# Refining a Minibinder Against Sarcoplasmic Calcium-Binding Protein 1

Sarcoplasmic calcium-binding protein 1 is an EF-hand calcium buffer of invertebrate muscle. The site considered here spans several helices and loops, mixing hydrophobic side chains with charged ones.

Target sequence: AYSWDNRVKYVVRYMYDIDNNGFLDKNDFECLALRNTLIEGRGEFNEAAYANNQKIMSNLWNEIAELADFNKDGEVTIDEFKKAVQNVCVGKAFATFPAAFKVFIANQFKTVDVNGDGLVGVDEYRLDCISRSAFANIKEIDDAYNKLATDADKKAGGISLARYQELYAQFISNPDESANAVYLFGPLKEVQ

The starting binder has 64 residues and two helices: MIKTIIKLYKVAMKELIDIVFSPGIDTEEADKEIKELRDLLQYLDKLFFKFKKEEYKKEFKKSR

Predicted structure:
Amino acid sequence: AYSWDNRVKYVVRYMYDIDNNGFLDKNDFECLALRNTLIEGRGEFNEAAYANNQKIMSNLWNEIAELADFNKDGEVTIDEFKKAVQNVCVGKAFATFPAAFKVFIANQFKTVDVNGDGLVGVDEYRLDCISRSAFANIKEIDDAYNKLATDADKKAGGISLARYQELYAQFISNPDESANAVYLFGPLKEVQ
Amino acid sequence: MIKTIIKLYKVAMKELIDIVFSPGIDTEEADKEIKELRDLLQYLDKLFFKFKKEEYKKEFKKSR
């Protein structure tokens, strides 16, 4: 289930829409700020990190709403989000992505890089997949990581920030479902 | 209630990290424990979301 349509639905379902009601609103992003703070702190709550995550998530919501909340009701449907992504991201490189989205992506790397070594290894990838996606078993996650990471990534000891930014951009923007980037968030199931 | 949810999240997250980063662990045995911790974390996410939305609604109604 690696089609572009499923990948965009997956981002909404598993990364943004906390109560899984098919809509994004400001409250989803306020809750994400707390979740990201706890993941970044490995379960510890840091007030400065929380304030920073609140700012990043508030800016991201404002940007998404500007691009996708066509009827201005403070809610963004999955279809509205897909349309915005198609208009703004599909066929584009990371550098051209909206500013708050780029800041969010860099912050996601920081959150996933739990040991702070500047690389996302298989251990960090496991934790991220378990935390965010449909989990079946560690073997499926490891198999997905091996498809995601190039030989160069593996030789370096993990995925760098620059590679993560590229992979994220490809995940959301590349219609080719055979791209390695489709595994960025683990083995994908069909999103309902 | 939110403070309690954060405390429980902390405990479950620390346990999950310990399992995931442990070398040489039997992955089949770890899968079971990981599923239990993941289910707890997801339940806590939903509780946090529920109480945060209720808190927001109360604050909005109090504004004049």
């Amino acid at each position: 289930a690696y089609s572009w349509d499923n990948r965009v639905k997956y981002v909404v379902r598993y990364m943004y829409d906390i109560d899984n009601n098919g809509f994004l609103d400001k409250n989803d992003f306020e809750c994400l700020a707390l979740r990201n703070t706890l993941i970044e702190g490995r379960g510890e709550f840091n007030e400065a990190a929380y304030a920073n995550n609140q700012k990043i998530m508030s800016n991201l919501w404002n940007e998404i709403a500007e691009l996708a909340d066509f009827n201005k009701d403070g809610e963004v449907t999955i279809d509205e989000f897909k349309k915005a992504v198609q208009n703004v991201c599909v066929g584009k490189a990371f550098a051209t992505f909206p500013a708050a989205f780029k800041v969010f992506i860099a912050n996601q790397f920081k959150t996933v890089d739990v040991n702070g070594d500047g690389l996302v290894g298989v251990d960090e990838y496991r934790l991220d997949c378990i935390s965010r996606s449909a989990f079946a078993n560690i073997k499926e996650i490891d198999d997905a990581y091996n498809k995601l990471a190039t030989d160069a990534d593996k030789k370096a000891g993990g995925i760098s920030l620059a590679r993560y930014q590229e992979l994220y951009a490809q995940f959301i923007s590349n219609p080719d479902e055979s791209a390695n980037a489709v595994y960025l968030f683990g083995p994908l199931k069909e999103v309902q | 209630m939110i403070k309690t949810i954060i405390k429980l999240y902390k405990v479950a997250m620390k346990e999950l990290i310990d399992i995931v980063f442990s070398p040489g662990i039997d992955t089949e045995e770890a899968d079971k424990e990981i599923k239990e911790l993941r289910d707890l974390l997801q339940y806590l996410d939903k509780l946090f979301f529920k109480f945060k939305k209720e808190e927001y609604k109360k604050e909005f109604k109090k504004s004049r």

All structures and binding changes here come from computation, and none has been checked by experiment. Each variant is compared with the template, the best design so far, and every swap is in the binder.

## 1. I34M + K35H

Binder Ile34 touches target Ile130, Phe135 and Ile138, while binder Lys35 rests on Phe135. Predicted affinity is similar to the template's, so neither swap is kept. Met34 retains only Ile130, but His35 adds a hydrogen bond to the Phe135 backbone, perhaps compensating.

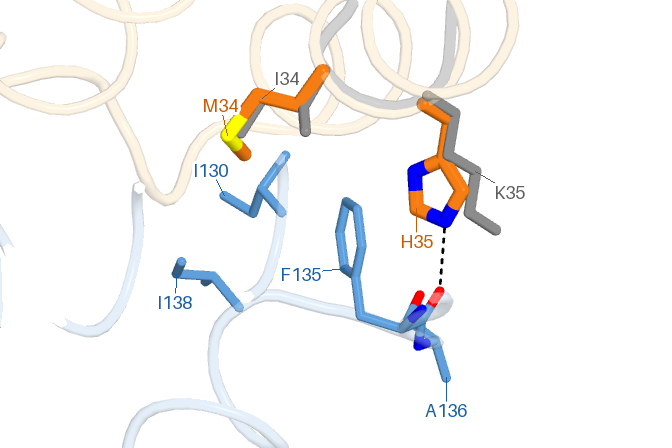
I34M + K35H near target Ile130, Phe135 and Ile138, with old side chains gray, new ones orange and target residues blue. Dashes in these pictures mark polar contacts in a single prediction; the text follows the consensus of the predictions, so the two can differ.

## 2. D31Y + F48M

Binder Asp31 meets target Asn137 and the Ile138 backbone; binder Phe48 covers target Cys31 and Leu34. The pair is expected to leave binding unchanged and is not adopted. Tyr31 preserves both contacts, while Met48 trades Cys31 for target Leu38, possibly an even exchange.

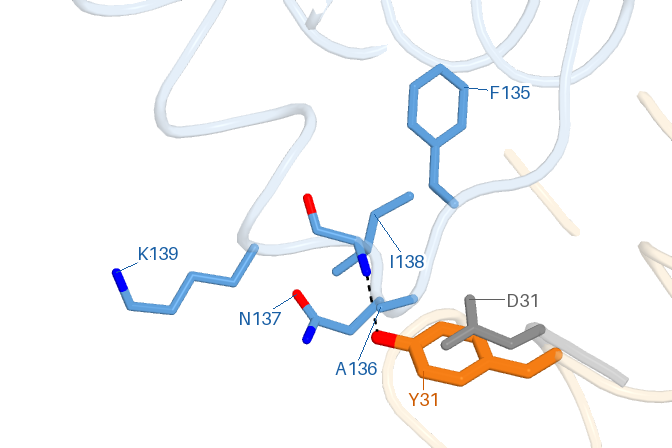
D31Y beside target Asn137 and Ile138.

## 3. I34V

Binder Ile34 sits among target Ile130, Phe135 and Ile138. Modelled affinity is unaltered, and the template stands. Val34 loses Ile138, and binder Arg38 loses its hydrogen bonds to the target backbone, suggesting some tolerance in this region.

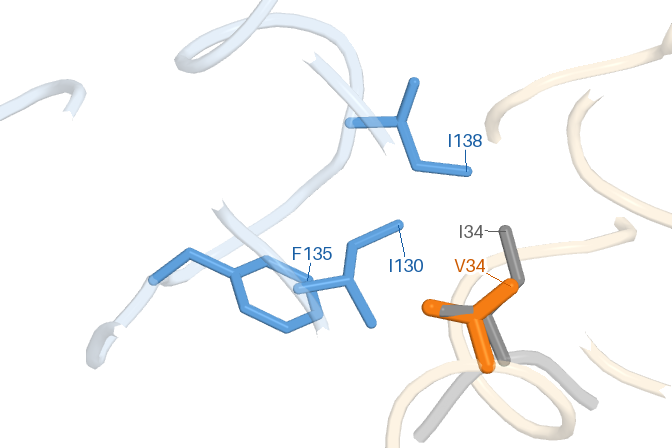
I34V among target Ile130, Phe135 and Ile138.

## 4. I6A + Y9W + K53T

Binder Ile6 and Tyr9 touch target Leu34 and Leu38, respectively, and binder Lys53 forms a salt bridge with target Asp25. The prediction places this variant below the template. Trp9 adds target Ile39, but Ala6 has no steady partner and Thr53 loses the bridge. Either loss could outweigh the added contact.

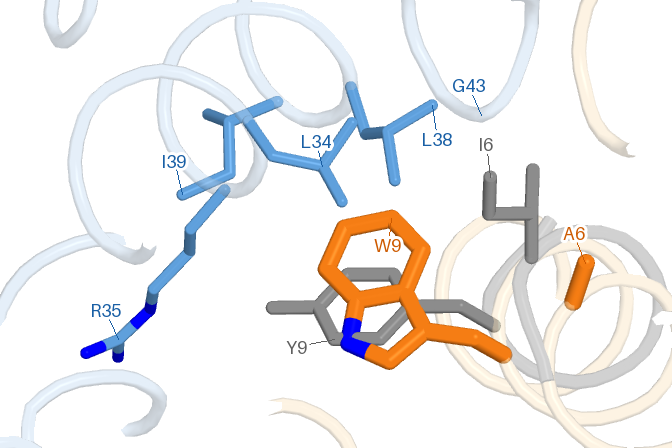
I6A + Y9W near target Leu34, Leu38 and Ile39.

## 5. I17L + T27V

Binder Ile17 lies against target Arg42 and Leu127, and binder Thr27 against target Ile138. The computed effect is unfavorable for binding. Leu17 keeps both partners, whereas Val27, in the loop, disengages. The lost loop contact or leucine's different branching may be responsible.

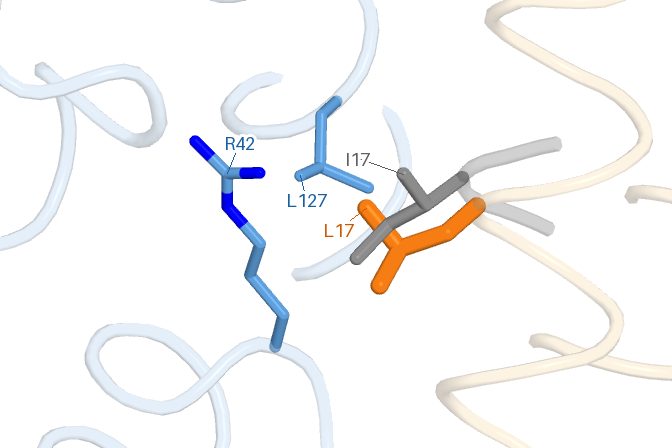
I17L beside target Arg42 and Leu127.

## 6. L16A + F48Y + Y56R

Binder Leu16 contacts target Leu127 and Ile130, binder Phe48 covers target Cys31 and Leu34, and binder Tyr56 grazes target Asn27. Predicted affinity is lower than the template's. Ala16 hardly reaches its partners, Tyr48 loses Cys31, and Arg56 stays peripheral. Reduced hydrophobic packing on both helices is a plausible cause.

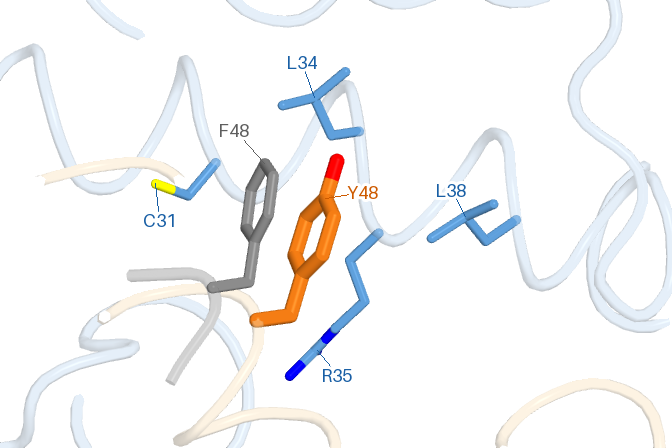
F48Y near target Cys31 and Leu34.

## 7. D31N + F49Y

Binder Asp31 meets target Asn137 and Ile138; binder Phe49 sits among target Ile18, Asp19, Asn27, Asp28 and Cys31. The pair is expected to strengthen the complex and enters the template. Asn31 preserves the old contacts, while Tyr49 adds hydrogen bonds to target Asp19 and Asp25. A hydroxyl probably suits this acidic patch, although removing the charge of Asp31 may also help.

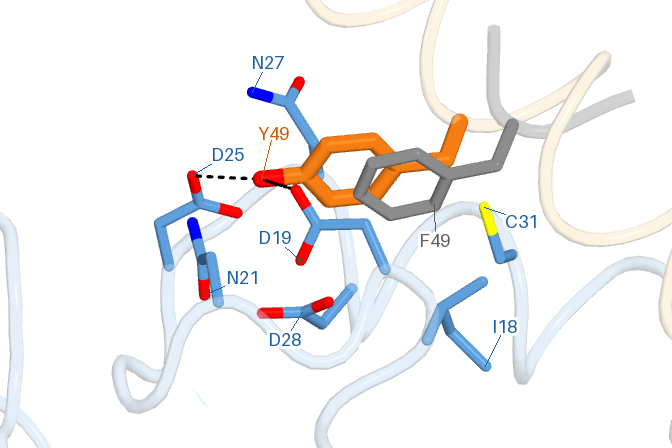
F49Y among target Asp19, Asp25, Asn27 and Asp28.

## 8. F48M

In the new template, binder Phe48 still covers target Cys31 and Leu34. Modelled affinity is severely compromised. Met48 holds only Leu34, without the Leu38 contact seen in variant 2, and distant binder Phe21 loses contacts too. In this background, a flexible chain seems a poor substitute for the broad ring.

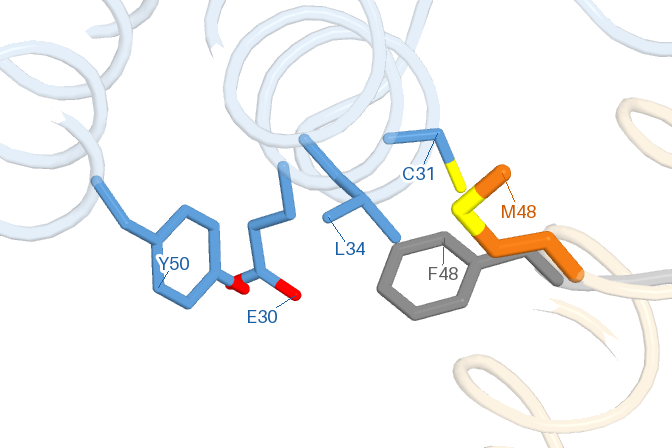
F48M near target Glu30, Cys31, Leu34 and Tyr50.

## 9. I34V + K53V

Binder Ile34 touches target Ile130 and Ile138, and binder Lys53 pairs with target Asp25. The calculation puts this variant below the template. Val34 loses Ile138, Val53 trades the salt bridge for contact with target Asn27, and binder Tyr49 loses its hydrogen bond to target Asp19. Since I34V alone is neutral on the earlier template, K53V is the likelier cause.

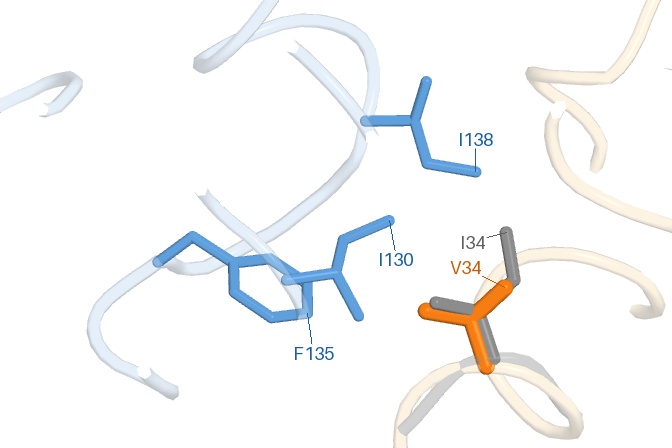
I34V beside target Ile130, Phe135 and Ile138.

## 10. K10M

Binder Lys10 now rests on target Gly43 and Phe45. The predicted effect is favorable for binding, and the swap is carried forward. Met10 has the same partners, so contacts alone do not explain the gain. An uncharged chain may be easier to bury beside an aromatic ring.

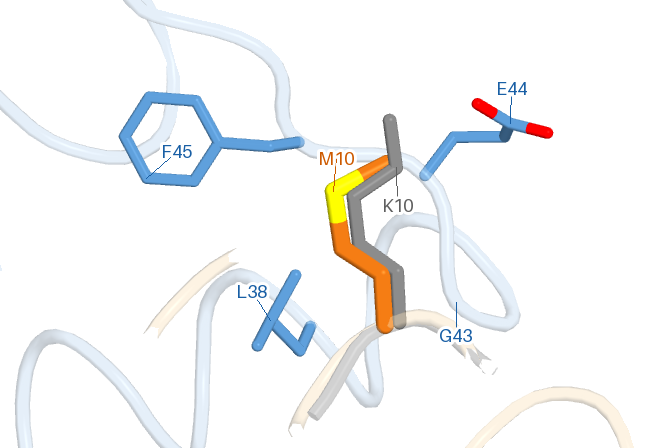
K10M near target Leu38, Gly43 and Phe45.

## 11. L16R

Binder Leu16 nestles against target Leu127 and Ile130. Predicted affinity is far lower than the template's. Arg16 hydrogen-bonds to target Ser131 and the Ile130 backbone but loses Leu127. Those bonds probably cannot repay the cost of stripping water from a charge in a hydrophobic patch.

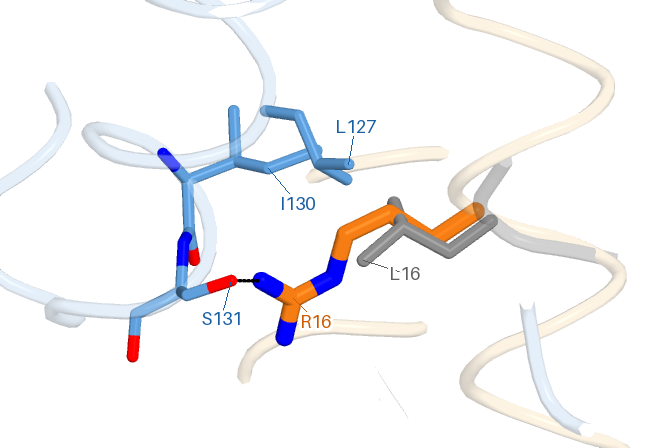
L16R beside target Leu127, Ile130 and Ser131.

## 12. F21Y

Binder Phe21 contacts target Val114, Asp123, Glu124 and Leu127. The swap is expected to leave the complex about as stable, so phenylalanine stays. Tyr21 retains only Asp123; the contacts do not explain why this costs so little.

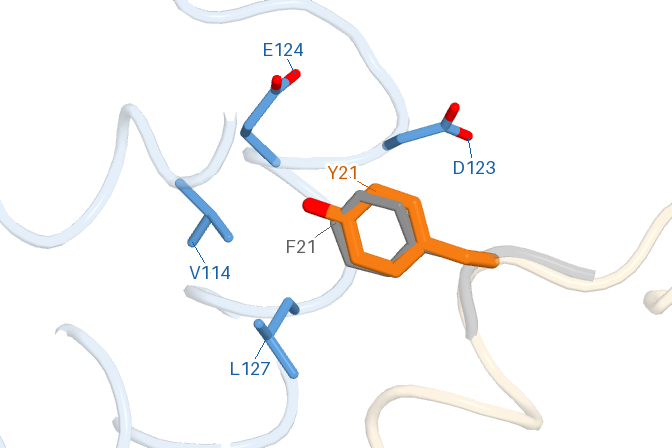
F21Y near target Val114, Asp123, Glu124 and Leu127.

## 13. L16M

Binder Leu16 again starts against target Leu127 and Ile130. Computed affinity is unaltered, and leucine remains. Like arginine, Met16 keeps Ile130 and loses Leu127, which suggests that hydrophobic character matters more here than that particular contact.

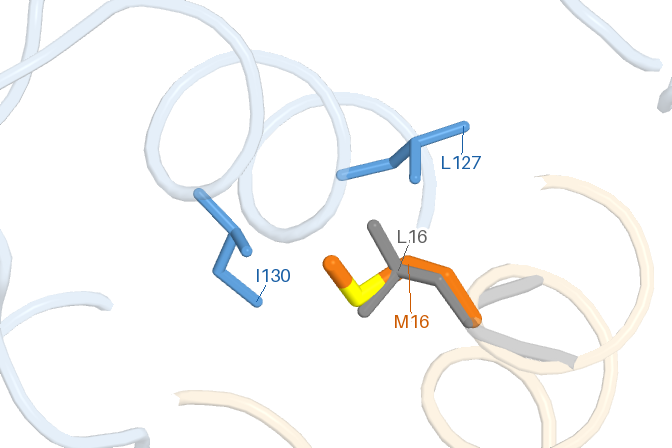
L16M beside target Leu127 and Ile130.

## 14. K52L

Binder Lys52 leans on target Glu30. The prediction places this variant level with the template, which is retained. Leu52 touches both Glu30 and target Asn27, so a positive charge appears dispensable here.

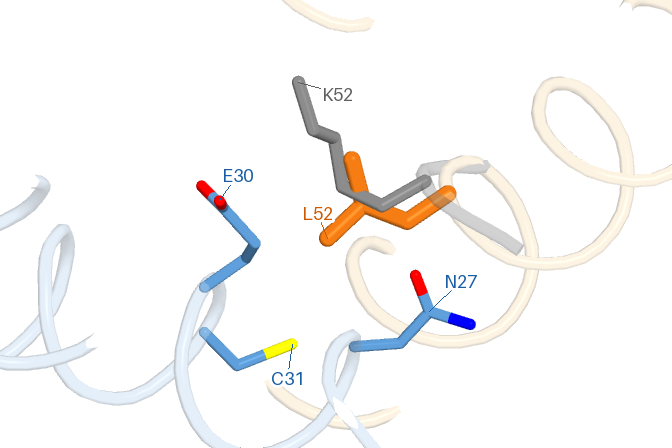
K52L near target Asn27, Glu30 and Cys31.

## 15. M13A + K35Q + K46R

Binder Met13 contacts target Ile39 and Gly43, binder Lys35 rests on target Phe135, and binder Lys46 skims target Ile18 and Asn20. The modelled effect is unfavorable for binding. All three new side chains make only glancing contact. Lost packing at binder positions 13 and 35 is the likely cost, though their shares cannot be separated.

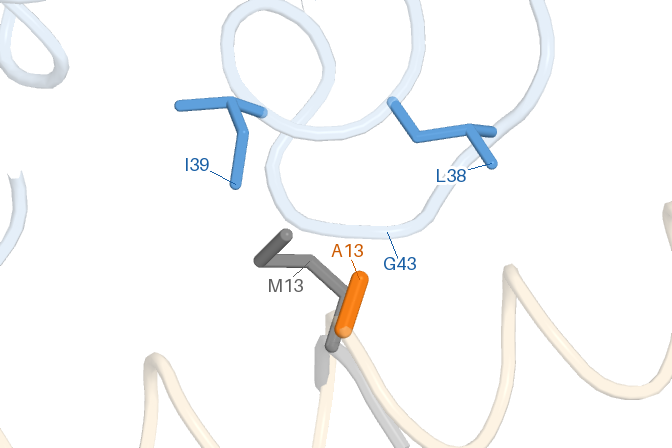
M13A near target Leu38, Ile39 and Gly43.

## 16. I17M + I25V + Y56N

Binder Ile17 touches target Arg42 and Leu127, binder Ile25 meets target Arg126 and Ile138, and binder Tyr56 brushes target Asn27. Predicted affinity is higher, and all three swaps join the template. Met17 additionally reaches target Val114, Val25 keeps only Ile138, and Asn56 hydrogen-bonds to target Asn27 and Glu30. Methionine's reach and asparagine's compact amide may both contribute.

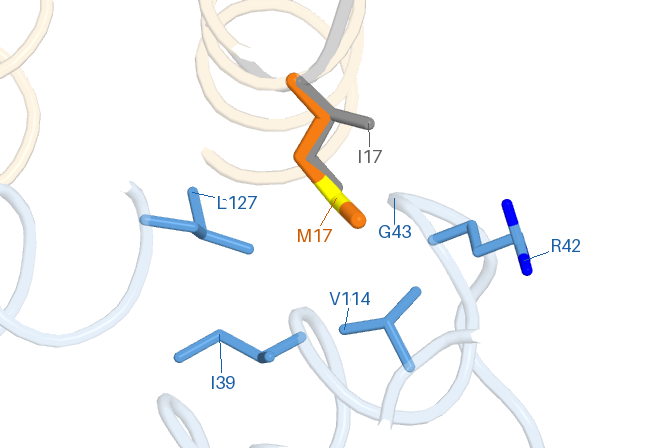
I17M among target Arg42, Val114 and Leu127.

## 17. D26E + K35R + F48M

Binder Asp26 contacts target Ile138 and Lys139, binder Lys35 meets target Phe135, and binder Phe48 covers target Cys31 and Leu34. The combination is expected to weaken the complex greatly. Glu26 forms a salt bridge with target Arg126 but approaches the like charge of target Asp142. Arg35 keeps Phe135, and Met48 holds only Leu34. Variant 8 suggests F48M could suffice for the drop, perhaps compounded by repulsion.

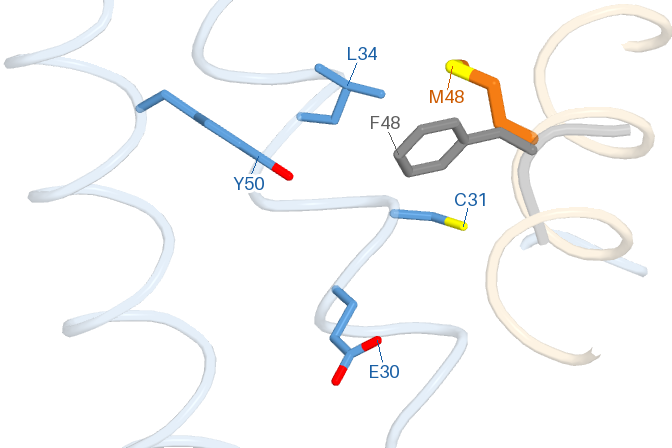
F48M beside target Cys31, Leu34 and Tyr50.

## 18. M13E + K52G

Binder Met13 lies on target Ile39 and Gly43, and binder Lys52 on target Glu30. The calculation ranks this variant below the template. Glu13 trades Ile39 for target Leu38, while Gly52 only grazes target Asn27. Although binder Lys53 regains its bridge to target Asp25, a charge beside hydrophobic residues and a helix-loosening glycine could each cost more.

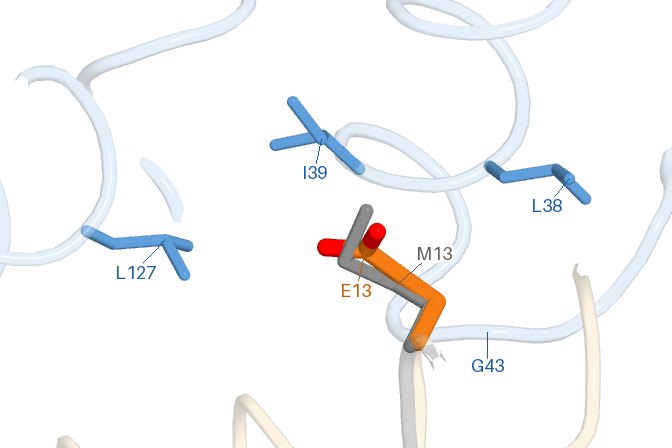
M13E near target Leu38, Ile39 and Gly43.

## The final design and what the target wants

The best design is variant 16, which carries K10M + I17M + I25V + D31N + F49Y + Y56N. It is predicted to bind far better than the starting design, and its interface is modelled with confidence.

Final sequence: MIKTIIKLYMVAMKELMDIVFSPGVDTEEANKEIKELRDLLQYLDKLFYKFKKEENKKEFKKSR

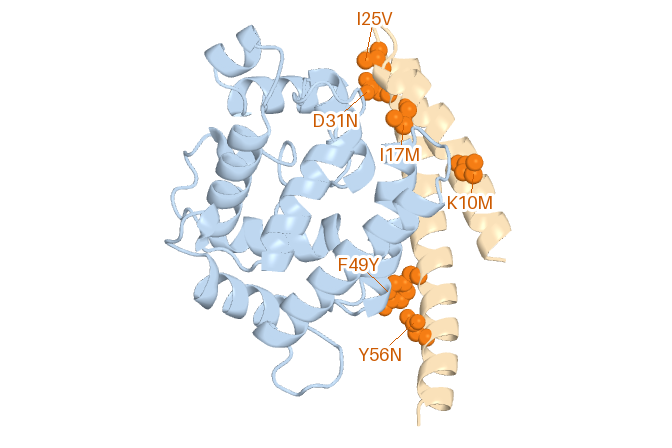
The final complex, with the target pale blue, the binder pale orange and side chains that differ from the start as orange spheres.

On the binder's first helix, the predictions favor a continuous hydrophobic face. Ile6, Tyr9, Met10 and Met13 cover the target surface around Leu34, Leu38, Ile39 and Phe45. Binder Leu16, Met17, Val20 and Phe21 surround target Leu127, with methionine also tolerated at position 16 and tyrosine at 21. Only K10M shows its benefit in isolation.

On the second helix, they favor phenylalanine at 48 against target Cys31 and Leu34, and hydrogen-bonding side chains nearby: binder Tyr49 toward target Asp25, and binder Asn56 toward target Asn27 and Glu30. Binder Asn31 and Arg38 bond to the target backbone, while binder Asp45 pairs with target Arg35. Binder positions 34 and 52 accept some variation.

The predictions argue most strongly against arginine at binder position 16 and, in the improved templates, methionine at 48. With less certainty, because these swaps come in combinations, they also discourage alanine at 6, 13 or 16, glutamate at 13, glycine at 52, and short branched residues in place of Lys53.